Researcher: The target is an anti-sigma factor antagonist, and the site is a mostly helical surface where greasy side chains lie among serines, threonines and charged groups. How does a 71-residue minibinder cover the former while satisfying the latter?

Target sequence: MSMKVQTRLVDGVTILDLSGRITLGEGSVTIRDAVRDVLAKGSKKILLNLAEITYIDSSGIGELVSAFTTVKNAGGELKLLNLTKKVHDLLQITKLYTVFDVKDDEASAISSFSK

Starting binder: SNEVYEKAMRDFVKYIRMVLNGESLEAFENFKDELDKNREEFLNYSPETKDLFIILMRVLNEKIKEKEAQQ

This is the structural model for those sequences.
Amino acid sequence: MSMKVQTRLVDGVTILDLSGRITLGEGSVTIRDAVRDVLAKGSKKILLNLAEITYIDSSGIGELVSAFTTVKNAGGELKLLNLTKKVHDLLQITKLYTVFDVKDDEASAISSFSK
Amino acid sequence: SNEVYEKAMRDFVKYIRMVLNGESLEAFENFKDELDKNREEFLNYSPETKDLFIILMRVLNEKIKEKEAQQ
Repeated sequence: MSMKVQTRLVDGVTILDLSGRITLGEGSVTIRDAVRDVLAKGSKKILLNLAEITYIDSSGIGELVSAFTTVKNAGGELKLLNLTKKVHDLLQITKLYTVFDVKDDEASAISSFSK
Repeated sequence: SNEVYEKAMRDFVKYIRMVLNGESLEAFENFKDELDKNREEFLNYSPETKDLFIILMRVLNEKIKEKEAQQ
């Protein structure tokens, strides 16, 4: 069990490089907690890089929605980068795909944030 | 604590599980009716619970429409 988070700052955008498994439980850092930490440090442009996520369940999808609403209500922008097939298919079947701004190239994703 | 927020999140996770389990049209319609009973609580507690409720109702209605079309 573990999701690992590494943080980068590029052109005013905070990129969270997520790896491992997105599930709720056992002392792991949650995505909501990670974005709250970024917001508390003053960054409102957040890009979640999902390329290295190997597993996600229903609770993990809930975490993505939770992170989205948390950032939105703080006046920020949250975007998703590099969905795996599993994540993409789960967001499509649940009708949640259109809730998110999904990118497949880091440079273009960074350029897409408000000035 | 954020008891209302956690309730809204549990409802969202329930929706996701119902989709993945292939639940019936009737099950989704019943779930919608139960969510509507909590409408005022979610809309008025916080901007976050309001957003969660609005998103959940939209995706739930889209799912119901999809299942109706499959009959």

Modeller: It presents its first and third helices to that surface. All structures and binding outcomes here are computed, and none is an experimental measurement. Each variant is compared with the working design, the best so far, and substitutions always refer to the binder.

Researcher: What should V19F do to target engagement?

Modeller: Probably weaken it greatly. V19, in the first helix, rests against target I93 and T94. With phenylalanine no reliable complex emerges, suggesting the ring is too large for that space.

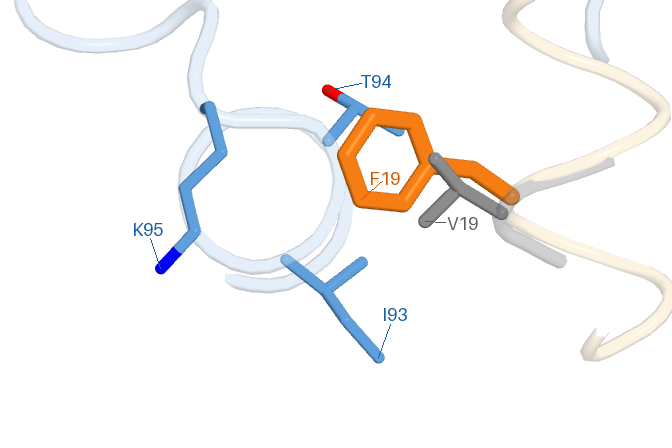
V19F beside target I93, T94 and K95, with the old side chain gray, the new one orange and target residues blue. In every panel, a dashed line is a polar contact in that particular model; the description keeps to bonds found in a majority of the models.

Researcher: Is Y15W with R17K worse than the working design?

Modeller: Yes, predicted binding is worse. Tryptophan preserves Y15's hydrogen bond to the target T94 backbone, but lysine only touches target S58, where R17 makes a hydrogen bond. Binder I16 and K63 also lose contacts. Either substitution could be responsible.

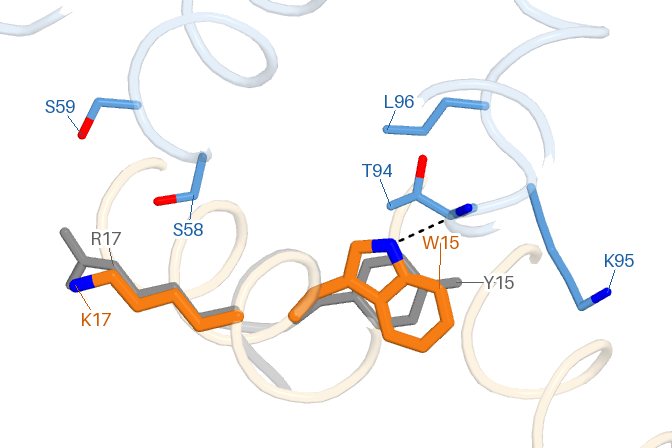
Y15W and R17K with target S58, S59 and T94 to L96.

Researcher: Is R17L alone enhancing, neutral or detrimental?

Modeller: Strongly detrimental to predicted affinity. Leucine cannot hydrogen-bond to target S58 and makes no lasting contact. Binder Y5 and I16 also lose packing on target R32 and L96, so the disturbance seems to spread along the helix.

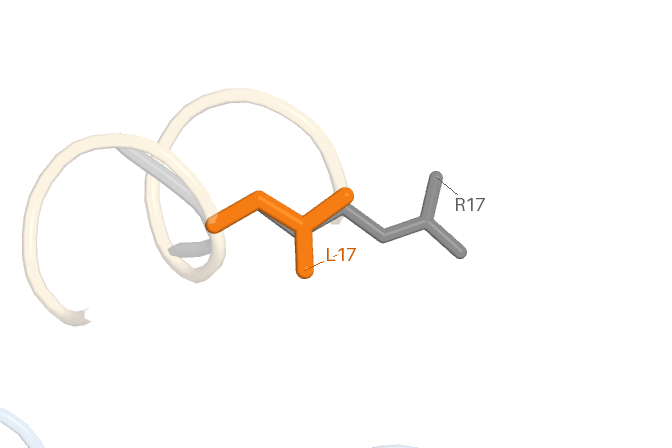
R17L, with the old binder overlaid on the new pose and no target residue close enough to draw.

Researcher: Before I order E62M, does it hurt binding?

Modeller: No, it is predicted to help, and becomes the working design. E62, in the third helix, lies against target K95 without forming a salt bridge. Methionine keeps that contact and reaches target T98. An uncharged chain may better suit the hydrocarbon part of the lysine.

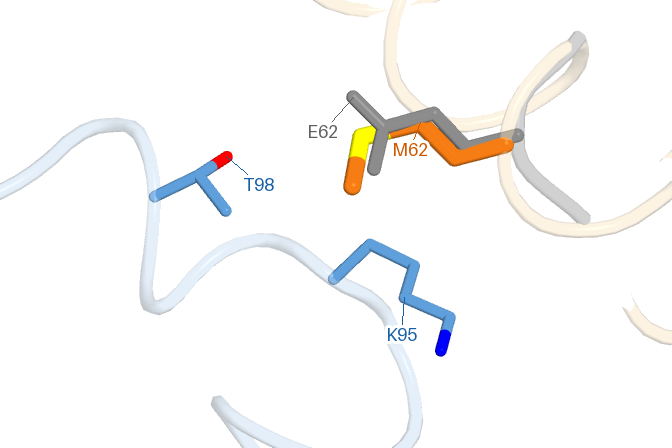
E62M with target K95 and T98.

Researcher: What do you expect from M62A with K65A?

Modeller: Probably little change in engagement, so the working design stays. Alanine 62 still touches target K95 but not T98, and position 65 has no stable target contact either way. Removing the glutamate may therefore matter more than reaching T98.

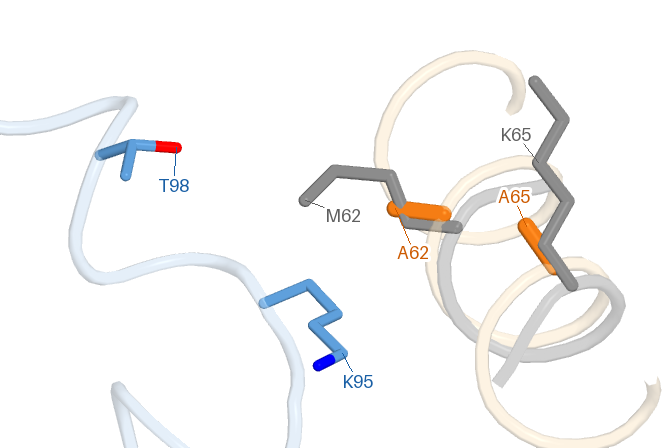
M62A and K65A with target K95 and T98.

Researcher: Does L52I with R58K bind worse?

Modeller: No, it is modelled to bind better, and both substitutions join M62 in the working design. Isoleucine sits on target T69 as leucine does, and binder position 58 stays off the interface. Binder L20 even loses contact with target L90, so the contacts leave this gain unexplained.

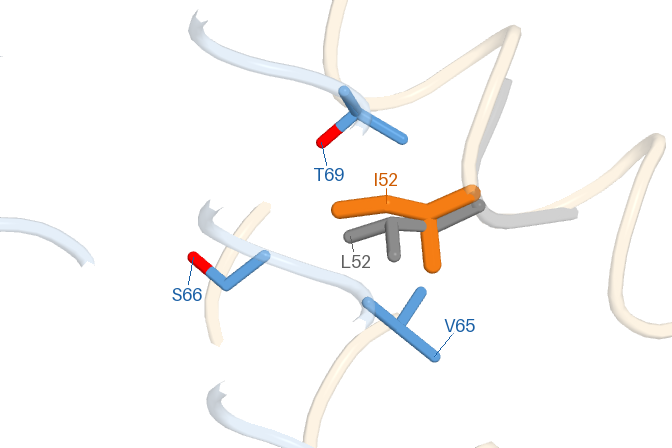
L52I with target V65, S66 and T69.

Researcher: How would you classify F12E?

Modeller: As severely detrimental in the prediction. F12 covers target V65 and L96, and with glutamate the binder finds no convincing placement. Burying a charge against those hydrophobic side chains is probably too costly.

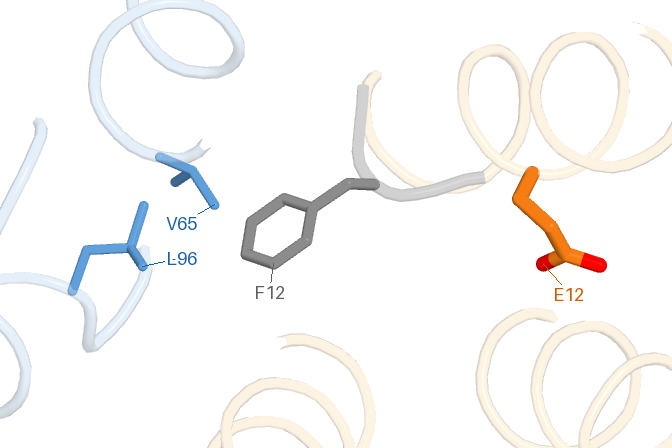
F12E overlaid on the earlier pose, with target V65 and L96.

Researcher: Would ordering Y15L with V59A cost me binding?

Modeller: Yes, predicted binding suffers badly. Leucine gives up Y15's packing and backbone hydrogen bond at target T94. Alanine only grazes target K95 and L96, where V59 sits snugly. Binder F12 and I55 gain contacts, but Y5 and K63 lose hydrogen bonds, and the blame cannot be divided.

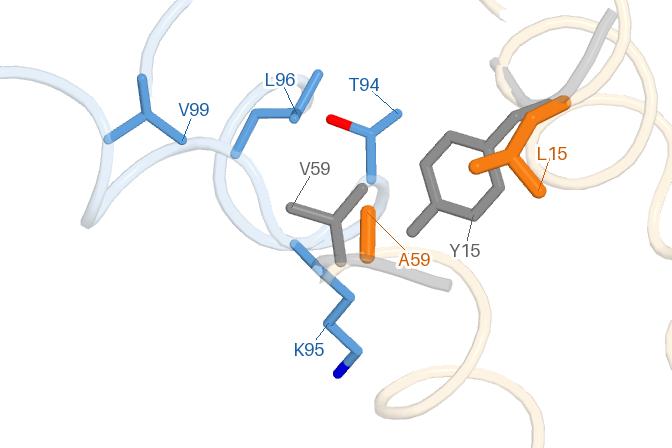
V59A and Y15L with target T94, K95, L96 and V99.

Researcher: What is the forecast for Y5H with I52Y?

Modeller: Probably much weaker engagement. Y5 hydrogen-bonds to target R32 and S66, while the shorter histidine holds neither. The new tyrosine at 52 hydrogen-bonds to S66 and touches target V65 and T69, but binder E48 loses its salt bridge to R32. Added contacts evidently need not mean improvement.

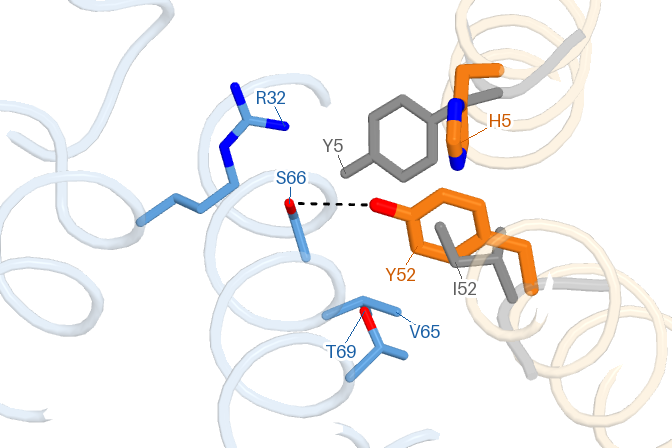
I52Y and Y5H with target R32, V65, S66 and T69.

Researcher: Is L20I with E48K worse than the working design?

Modeller: No, computed binding is about equivalent, and neither is adopted. Isoleucine settles on target L90, which L20 only brushes. Lysine gives up E48's salt bridge to target R32, and binder Y5 loses R32 too, but it hydrogen-bonds to target S66 and T70. Those gains may offset the losses.

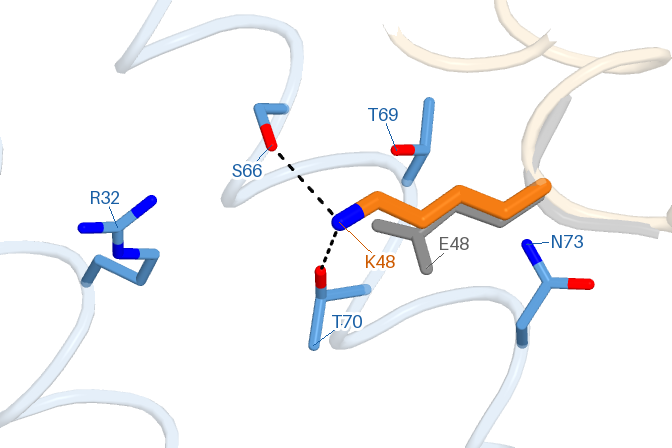
E48K with target R32, S66, T69, T70 and N73.

Researcher: Where does V13H with V59Q fall?

Modeller: It is predicted to be strongly detrimental. V13 nestles against target S58 and S59, which histidine hardly reaches. Glutamine keeps V59's contacts with target K95 and L96 and adds a hydrogen bond to the K95 backbone. Larger polar groups may fit poorly at either position.

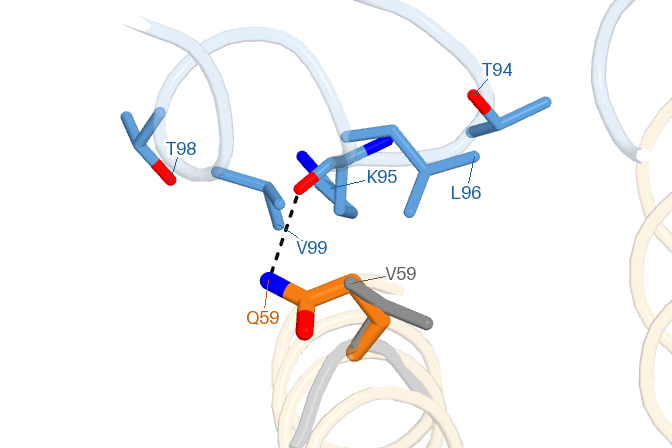
V59Q with target T94, K95, L96, T98 and V99.

Researcher: Before Y5G goes on the order sheet, does it hurt?

Modeller: Yes, expected binding drops sharply. Glycine removes the ring and both hydrogen bonds, to target R32 and S66, and binder E48 again loses its R32 salt bridge. The tyrosine may organise this polar cluster, although glycine could also loosen the helix.

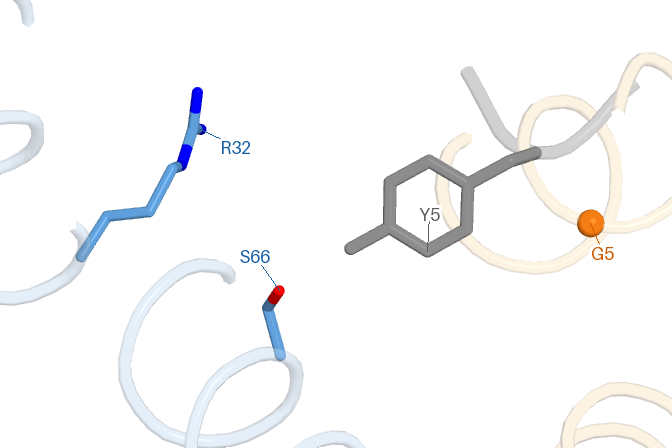
Y5G with target R32 and S66.

Researcher: What would V19P with E66D do?

Modeller: Probably weaken engagement drastically, with no dependable complex predicted. Proline replaces the valine against target I93 and T94 and may distort the first helix. Aspartate shortens the side chain that pairs with target K95. This variant cannot separate their effects.

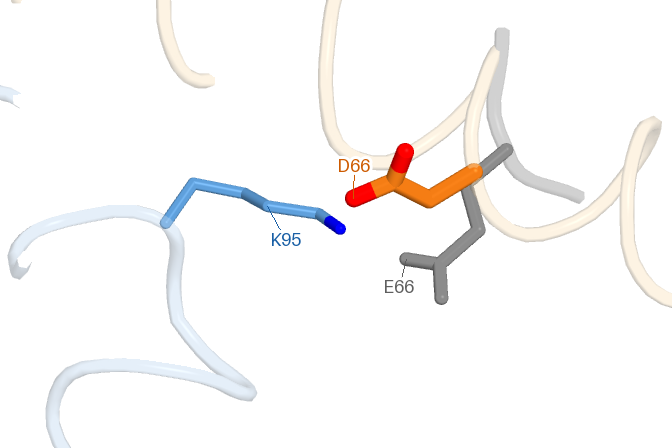
E66D overlaid on the earlier pose, with target K95.

Researcher: Does R17V fall below the working design?

Modeller: Yes, its modelled binding is worse. In the working design R17 only skims target S58, as does valine, so a lost hydrogen bond cannot explain this. Binder E48 loses packing on target T70, but the cause remains unclear.

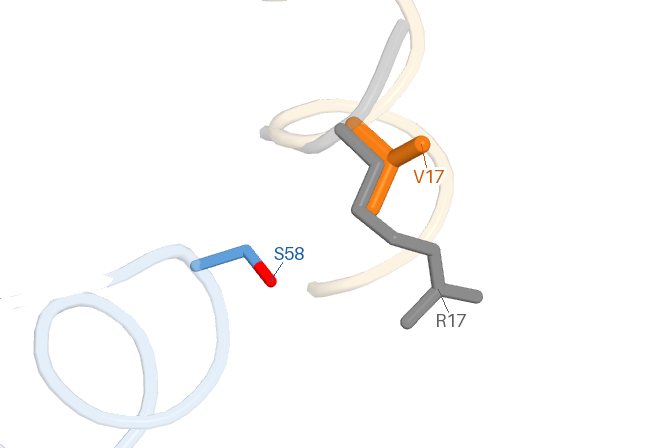
R17V with target S58.

Researcher: Does Y15H enhance affinity, reduce it or leave it alone?

Modeller: It greatly reduces predicted affinity. Histidine loses both the packing on target T94 and the hydrogen bond to its backbone, while binder Y5 and E48 let go of target R32. Since tryptophan keeps the T94 contacts and leucine does not, they seem to require a long aromatic hydrogen-bond donor.

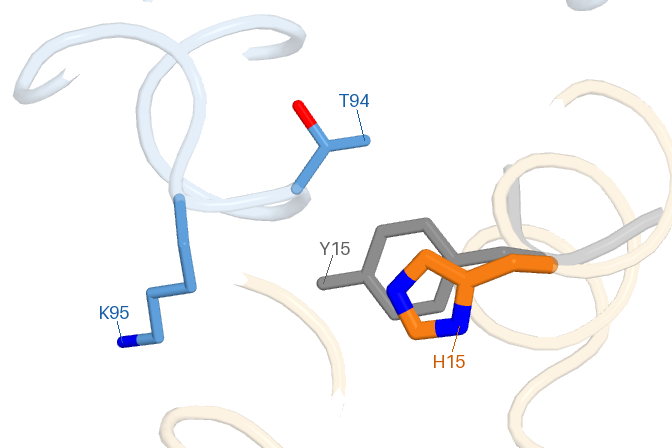
Y15H with target T94 and K95.

Researcher: If I order M9E with V19Q, does binding suffer?

Modeller: Yes, heavily by prediction, and no trustworthy arrangement appears. M9 lies across target G62 and S66, and V19 against target I93 and T94. Both become polar, so either could pay a penalty for shedding water on burial.

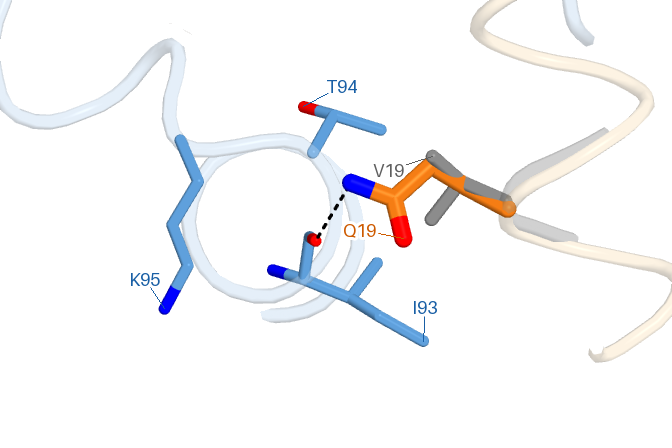
V19Q with target I93, T94 and K95.

Researcher: What do you predict for E48D with K63V?

Modeller: Probably far weaker engagement. Aspartate keeps the salt bridge to target R32 and hydrogen-bonds to target N73, but abandons E48's contacts with target T69 and T70. Valine touches target K95 but cannot replace K63's hydrogen bond to the target I93 backbone. Binder L20 and P47 gain contacts, yet lost reach at either substituted position may outweigh them.

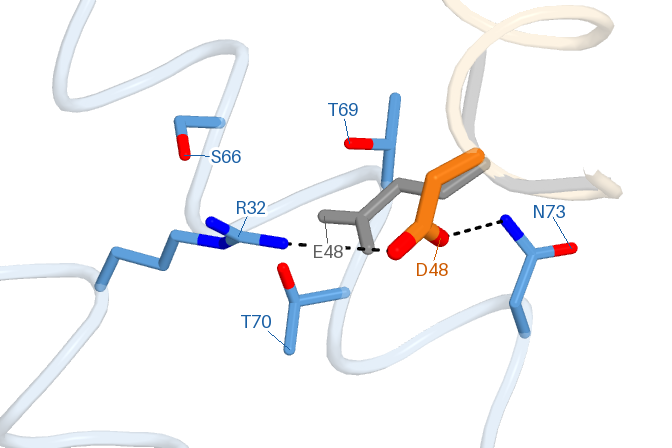
E48D with target R32, S66, T69, T70 and N73.

Researcher: Is R17V with E66D worse at binding?

Modeller: Yes, the prediction is worse, as for R17V alone. Valine again only skims target S58, and binder E48 and I52 lose packing on target T70 and T69. Aspartate retains the salt bridge to target K95, which points to proline as the likelier problem in the earlier V19P pair.

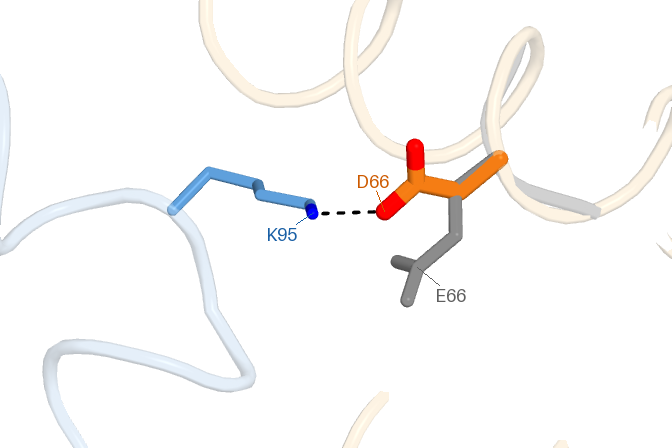
E66D with target K95.

Researcher: Which design comes out best overall?

Modeller: The one carrying E62M, L52I and R58K. It is predicted to bind better than the start, with a confidently modelled interface, although M62 there touches only target K95.

Final sequence: SNEVYEKAMRDFVKYIRMVLNGESLEAFENFKDELDKNREEFLNYSPETKDIFIILMKVLNMKIKEKEAQQ

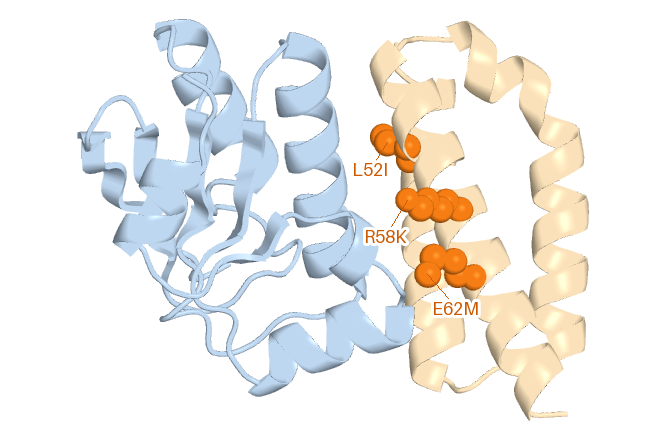
The whole final complex, with the target pale blue, the binder pale orange and side chains differing from the start as orange spheres.

Researcher: So what does this target want from a binder?

Modeller: The predictions favor a close-fitting hydrophobic centre: binder F12 on target V65 and L96, and compact V19 on target I93 and T94. Binder M9, V13, I16, I52, I55 and V59 complete that surface, though none is examined alone.

Around it they favor tyrosines that both pack and hydrogen-bond, Y5 at target R32 and S66, and Y15 at target T94. Beside target K95, they favor an uncharged binder residue at 62, with an acid at 66 supplying the salt bridge. Long polar side chains appear to suit binder positions 48 and 63, and arginine remains preferred at 17 despite its marginal contact.

They argue against charge at binder position 12, bulk at 19, shorter replacements for either tyrosine and aliphatic residues at 17. Proline in the first helix and polar groups in the hydrophobic centre also look risky.